Scientist: Which surface of the target does this nanobody cover?

Colleague: A mostly helical patch and an adjoining loop on a Bacillaceae transposase, where hydrophobic side chains lie among charged ones. All structures and binding effects here are computed, not measured.

Scientist: Here is the target, possibly just one domain of the protein: MKGKEGTKGFFVFSKKHGRTYVYLVRATYKNQKKKNIPLFSFGRLEDALNNMYDWRDNFDLFPILLSELGYSWEDLHEWILTLETGYSKYGRKLCIAND

And the starting nanobody: EVQLVESGGGVVQPGGSLRLSCAASGFTDSKYHMYWYRQAAGIERELIAAISSVGRTLYVDSVKGRFTISRDNSENTMYLQMNSLRAEDTGLYYCARFRRGSVRALSQESFIWGQGTLVTVSS

In silico complex, binder last:
């Protein structure tokens, strides 16, 4: 699945009870309707960012599931930029959905 | 203590170029990410460009193709090359890095900021 456009996921933020949660999802289409399939849950936003710092500091800690999905060291750095700023890798400010 | 000092701002005509520098001190490693933000009068600071410790870059749409962010880890210095400047690029330009140990993602209060360098684009 490595290298195909549309097989890599994107961040989705879900706000529930004043807390923000971070997911990696992939868009699929069934009956011409878009449906997001969860690939990985990073947990609460601040925990996700702290875990990413731990993975940056020691990449042996990078979750095997993410590696098997084709994510790498470079993706981790992009994710940290996004979680620190709220902007996607394409330079667009992210919307955080209400719960 | 981490300190950031911007330089290179000035007055330039539309279509002109400027190169901003951000000198960083007090760092103990090179794993940090660095950012350029700008602030026009009456507007909140907005991200314009980012660069990771491994050279991955991010640009907002308004500066893509005109601005180039780079860094020299051996000198702890980040640069912003600004070409094809427009009047709307006028503002105070800040370099920033995320404060180590912060748990408040998406918050500008979690950043360490420089003092800013003024860029004025006028005819």
């Amino acid at each position: 699945m490595k290298g195909k456009e549309g097989t890599k996921g994107f961040f989705v933020f879900s706000k529930k009870h004043g807390r923000t949660y971070v997911y990696l999802v992939r868009a699929t289409y069934k009956n011409q309707k878009k449906k997001n399939i969860p690939l990985f849950s990073f947990g609460r936003l601040e925990d996700a960012l702290n875990n990413m710092y731990d993975w940056r500091d020691n990449f042996d800690l990078f979750p095997i599931l993410l590696s098997e999905l084709g994510y790498s060291w470079e993706d981790l750095h992009e994710w940290i930029l996004t979680l620190e700023t709220g902007y996607s890798k394409y330079g667009r400010k992210l919307c955080i959905a209400n719960d | 203590e981490v300190q950031l000092v911007e330089s290179g701002g000035g007055v330039v005509q539309p279509g002109g170029s400027l190169r901003l520098s951000c000198a960083a001190s007090g760092f103990t490693d090179s794993k940090y990410h660095m950012y350029w933000y700008r602030q026009a009068a009456g507007i909140e600071r907005e991200l314009i460009a980012a660069i990771s410790s491994v050279g991955r870059t991010l640009y907002v749409d308004s500066v893509k193709g005109r601005f180039t962010i780079s860094r020299d880890n051996s000198e702890n210095t980040m640069y912003l090359q600004m070409n094809s400047l427009r009047a709307e690029d006028t503002g105070l330009y800040y370099c920033a890095r995320f404060r180590r140990g912060s748990v408040r993602a998406l918050s500008q209060e979690s950043f360490i900021w420089g003092q800013g360098t003024l860029v004025t684009v006028s005819s």

Numbering runs sequentially along each chain, not by an antibody scheme. What does S53->E do in CDR2, where the serine only grazes target H77?

Colleague: Predicted affinity stays level with the template, meaning the best design so far, which is replaced only when a variant improves on it. The glutamate rests against H77, while binder K31 loses its salt bridge to target D57, so the changes may offset each other.

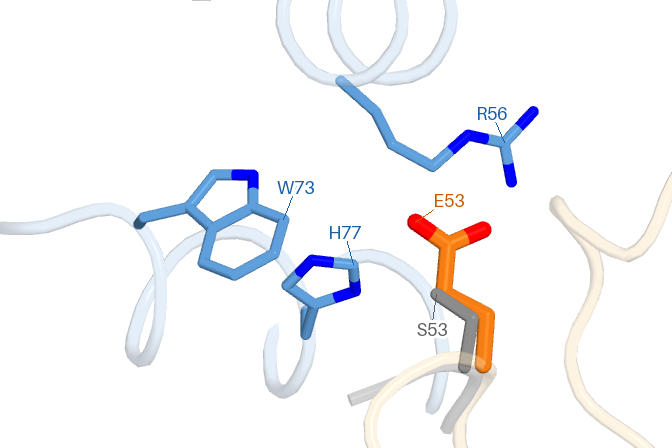
S53->E near target R56, W73 and H77, with the old side chain gray, the new one orange and target residues blue. These views use one predicted model apiece and draw its polar contacts as dashes; the description keeps to bonds found in a majority of the models.

Scientist: In CDR1, Y35 contacts target L81, E84 and T85 and hydrogen-bonds to E84. What about Y35->N?

Colleague: Computed binding hardly moves. The asparagine only brushes T85, but binder S52 now meets target L81, and binder L58 trades target K89 for Y87. Those adjustments may compensate for the missing ring.

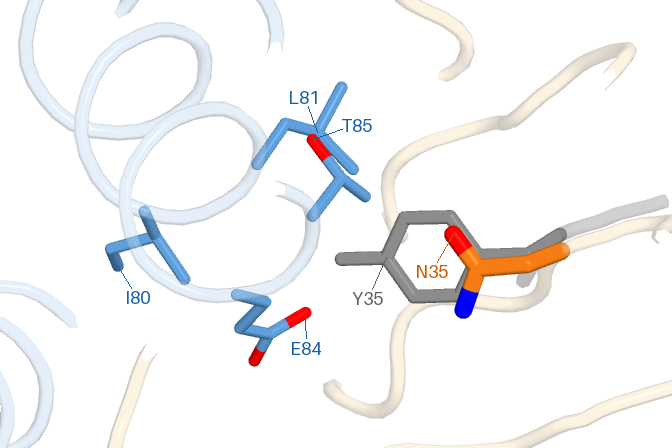
Y35->N beside target I80, L81, E84 and T85.

Scientist: And Y35->K/L106->Y? In CDR3, L106 touches target L45, L83 and I96, with a backbone hydrogen bond to L83.

Colleague: The pair is predicted to bind about as well as the template. K35 forms a salt bridge with target E84, while Y106 keeps L45, I96 and the backbone bond. Packing against L83 goes, as does binder F111's contact with E84, so gains and losses may balance.

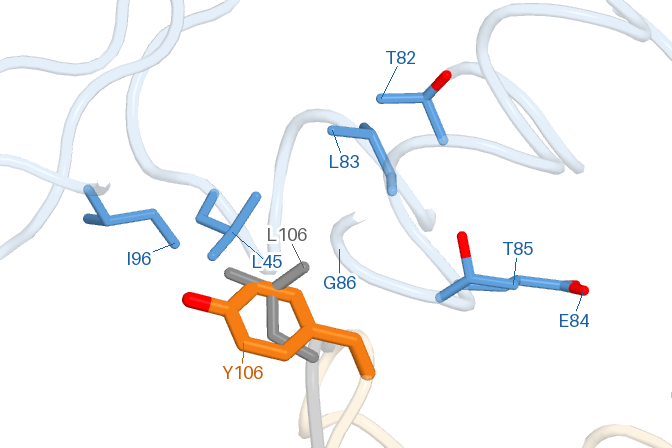
L106->Y among target L45, L83, E84 and I96.

Scientist: A50 in CDR2 sits against target L81. How does A50->I fare?

Colleague: It is predicted to bind more weakly. No reliable structure emerges, so contacts cannot explain it, but a branched side chain may be too bulky for the space alanine occupies.

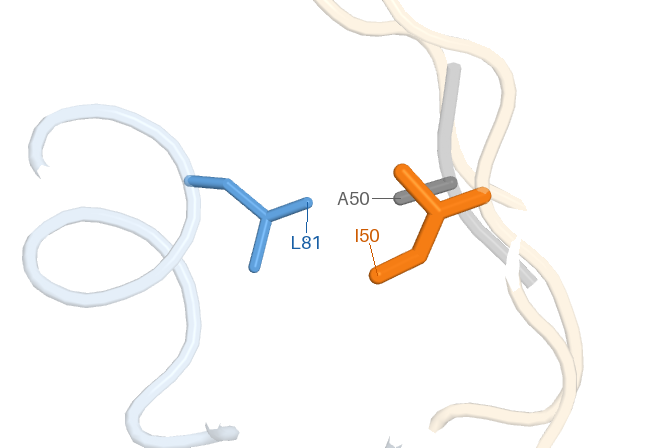
A50->I next to target L81.

Scientist: L58, also in CDR2, lies against K89 and G91 of the target loop. What happens with L58->Q?

Colleague: Predicted affinity decreases sharply, and the binder's placement is uncertain. A polar amide is plausibly a poor substitute for leucine's nonpolar surface against this loop.

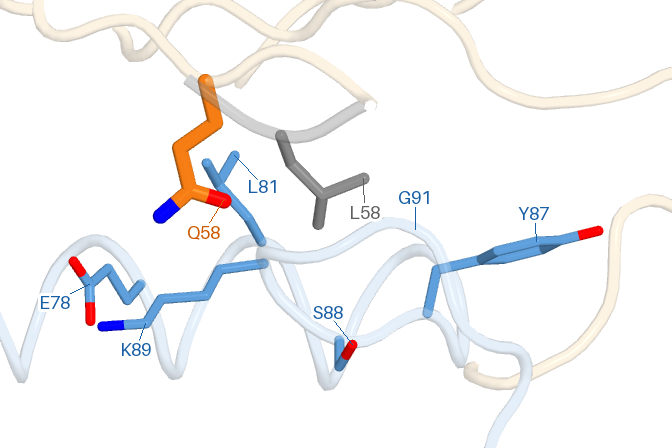
L58->Q with target L81, Y87, K89 and G91.

Scientist: And L58->R, replacing the same loop contact?

Colleague: Computed binding goes down, though less steeply, again without a dependable pose. Arginine's longer hydrocarbon stem might preserve some packing, but both results suggest a preference for a hydrophobic residue.

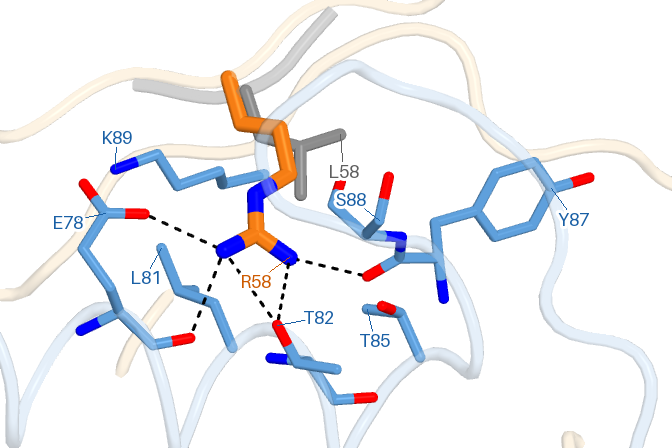
L58->R with target E78, L81, Y87 and K89.

Scientist: F98 in CDR3 contacts target L49, Y53 and E84. What does F98->H give?

Colleague: No appreciable change in predicted affinity. Histidine keeps only the E84 contact, and binder S53 gains a hydrogen bond to target H77. The phenyl ring's other contacts may be worth little.

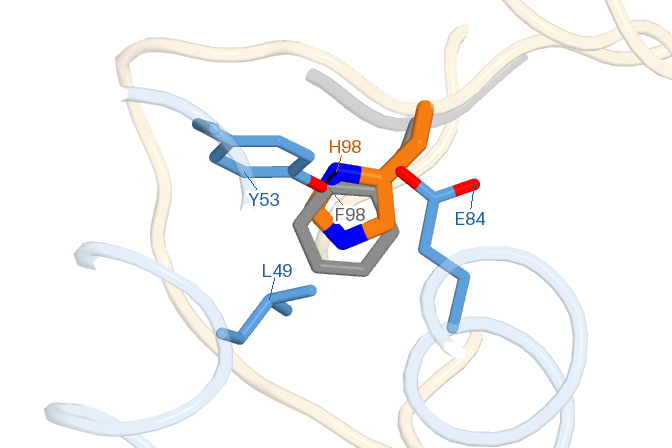
F98->H facing target L49, Y53 and E84.

Scientist: Further along CDR3, V103 touches target E46. What about V103->Y?

Colleague: Computed binding holds steady. Tyrosine reaches target N50 as well as E46, but covering these polar side chains probably brings little reward.

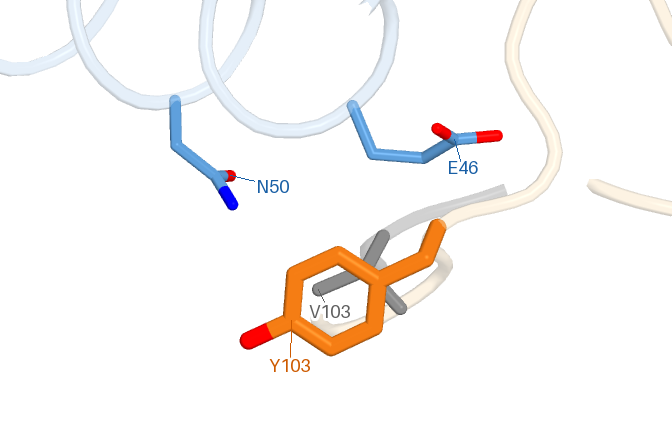
V103->Y beside target E46 and N50.

Scientist: Suppose F98->T replaces the ring that meets target L49, Y53 and E84.

Colleague: That variant is predicted to bind much like the template. Threonine also retains only E84, which suggests that this position needs no aromatic ring.

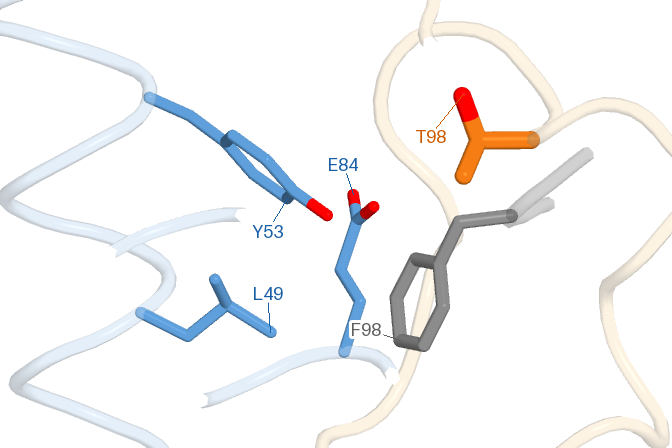
F98->T facing target L49, Y53 and E84.

Scientist: V54 in CDR2 rests on target H77. What follows from V54->I?

Colleague: The variant is predicted to bind much more tightly and becomes the template. Isoleucine spans target W73, E74 and H77. Binder S53 gains a hydrogen bond to H77, while binder R56 stops packing against E74. The extra carbon probably fills space along this helix that valine cannot reach.

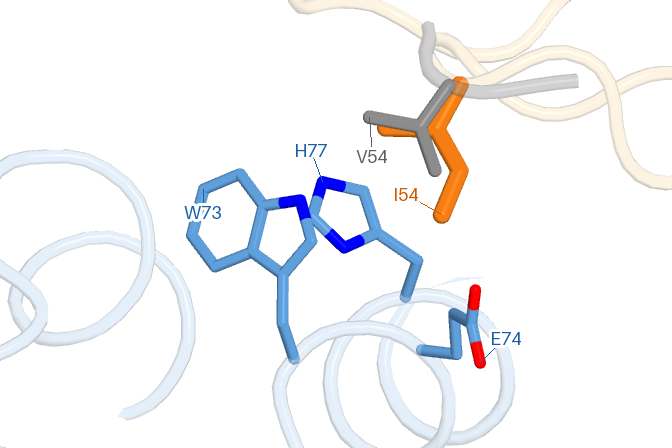
V54->I against target W73, E74 and H77.

Scientist: With I54 in place, binder V103 only skims target E46. How does V103->Y do here?

Colleague: Predicted affinity is essentially unchanged. Tyrosine makes fuller contact with E46, and binder L106 picks up target I96, yet a bigger side chain again seems to add little.

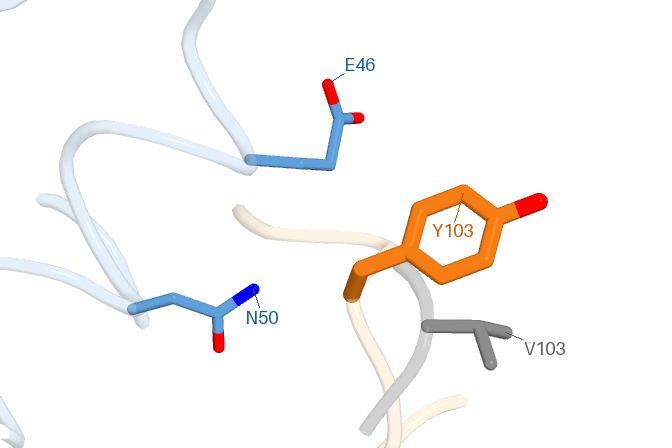
V103->Y near target E46 and N50.

Scientist: What about I54->K/S107->K? I54 covers target W73, E74 and H77, and S107 in CDR3 just reaches target E84.

Colleague: Computed binding goes down a long way. K54 holds only W73, K107 finds no stable partner, and binder S53 loses its hydrogen bond to H77. Losing isoleucine's fit is a likely cause, though the two substitutions are not tested separately.

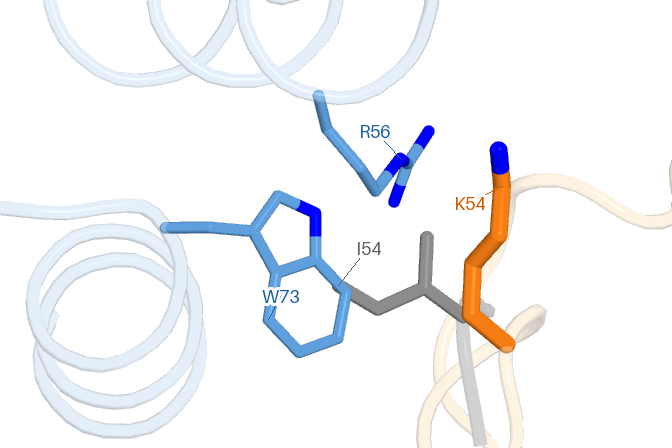
I54->K near target R56 and W73, with the old binder laid onto the new pose.

Scientist: A105 in CDR3 contacts target L45. What does A105->P do?

Colleague: Predicted affinity increases, so P105 joins I54 in the template. Proline touches target L45, E46 and L49. Its ring adds nonpolar surface and restricts the backbone, and either could help seat CDR3 against this helix.

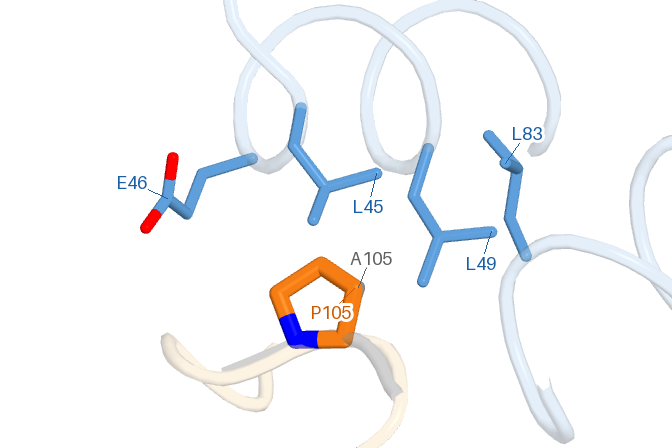
A105->P beside target L45, E46, L49 and L83.

Scientist: F111, also in CDR3, leans on target E84. And F111->H?

Colleague: This one is predicted to bind more weakly. Histidine makes only glancing contact with target E84 and T85, suggesting that the smaller, more polar ring covers this spot less well.

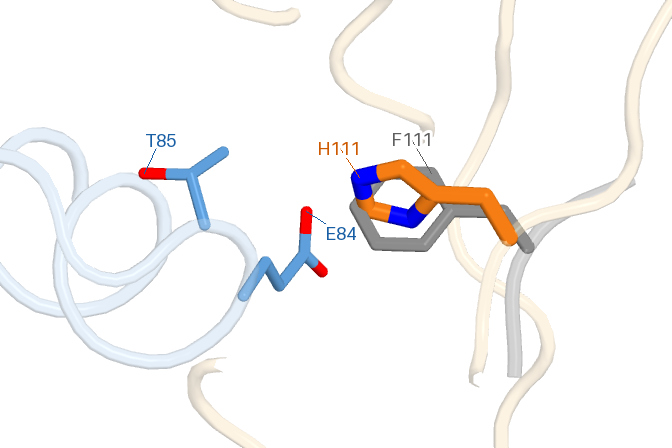
F111->H next to target E84 and T85.

Scientist: Binder L106 now touches target L45 and L83, with its backbone bond to L83. How about L106->F?

Colleague: Computed binding stays about the same, so the template keeps leucine. Phenylalanine preserves those interactions and adds target F13, G86 and I96. The contacts do not explain why this wider reach brings no gain.

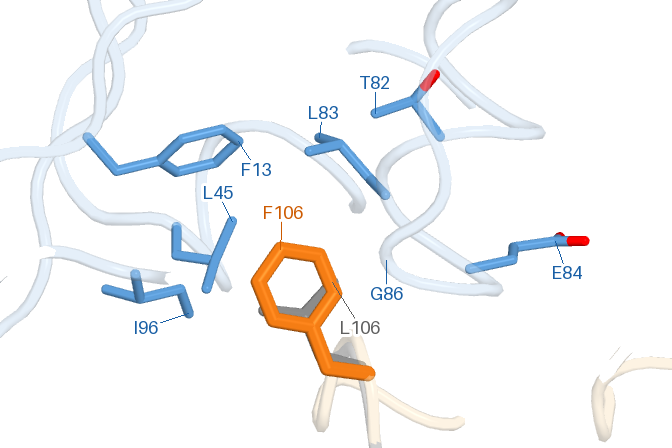
L106->F among target F13, L45, L83, G86 and I96.

Scientist: What of Y35->H/V103->H? Y35 touches target L81 and T85 and hydrogen-bonds to E84, while V103 scarcely meets target E46.

Colleague: Predicted affinity decreases. H35 keeps the E84 bond and T85 but leaves L81, and H103 remains marginal. Despite some new contacts elsewhere, binder A50 loses target L81, binder L58 loses target G91, and binder L106 loses its backbone bond. Since both positions tolerate other residues, this broader rearrangement may be responsible, but neither histidine can be singled out.

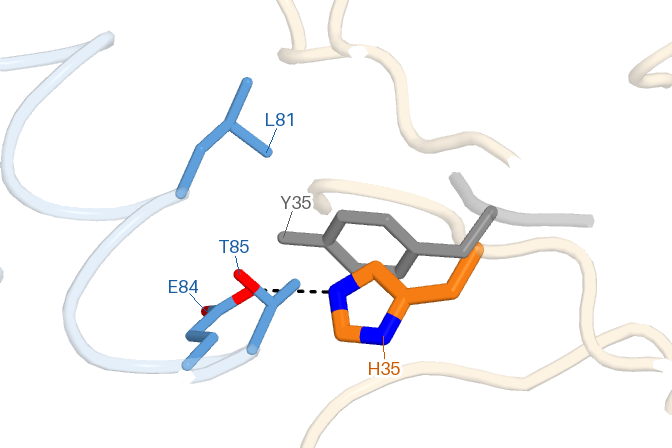
Y35->H beside target L81, E84 and T85.

Scientist: And F98->K/L106->F? In the template, F98 contacts target L49 and E84, and L106 contacts target L45 and L83.

Colleague: Computed binding goes up, and both substitutions are carried forward. K98 lies against E84, while F106 keeps the backbone bond and touches target F13, L45, L83, G86, I96 and A97. Elsewhere, binder K31 loses its backbone hydrogen bond to target R56 and sits near that residue's like charge. Binder R100 leaves R56 but also gives up a salt bridge to target D57.

Because L106->F alone makes little difference, the lysine appears to contribute, at least alongside F106. Its positive charge may suit E84, although no salt bridge appears between them.

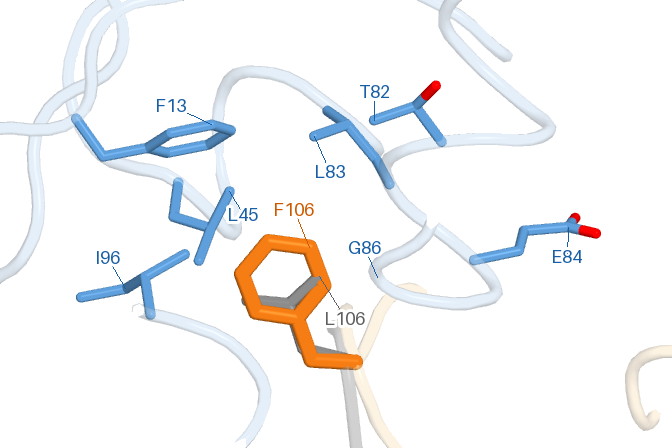
L106->F in the paired variant, with target F13, L45, L83, G86 and I96.

Scientist: Which design comes out best overall?

Colleague: The one carrying V54->I/F98->K/A105->P/L106->F. It is predicted to bind much more tightly than the start, and its interface is modelled with confidence.

Its sequence is: EVQLVESGGGVVQPGGSLRLSCAASGFTDSKYHMYWYRQAAGIERELIAAISSIGRTLYVDSVKGRFTISRDNSENTMYLQMNSLRAEDTGLYYCARKRRGSVRPFSQESFIWGQGTLVTVSS

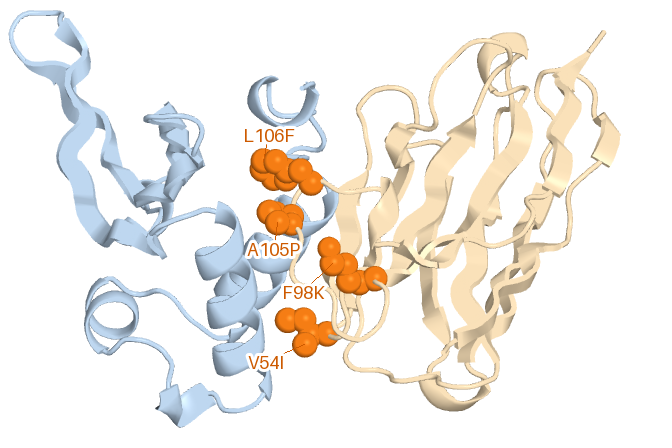
The whole final complex, with the target pale blue, the binder pale orange and side chains that differ from the start as orange spheres.

Scientist: So what does this target want from a binder?

Colleague: The predictions favor nonpolar side chains sized to their sites. In CDR2, that means isoleucine at 54 against target W73, E74 and H77, a small alanine at 50 against target L81, and leucine at 58 against the target loop. In CDR3, they favor proline at 105 beside target L45, phenylalanine at 111 over target E84, and lysine at 98 paired with phenylalanine at 106, whose backbone bonds to target L83.

Modelled salt bridges surround this packing, from binder K31 to target D57, binder R56 to target E74 and E78, and binder D61 to target R92, though no variant substitutes those binder residues. Binder positions 35, 53, 98 and 103 each accept some change at little predicted cost.

The predictions argue against extra bulk at 50, polar or charged residues at 58, histidine at 111, lysines together at 54 and 107, and histidines together at 35 and 103. They also caution against relying on added contacts alone, since a larger ring at 103 or 106 touches more of the target without, by itself, raising computed binding.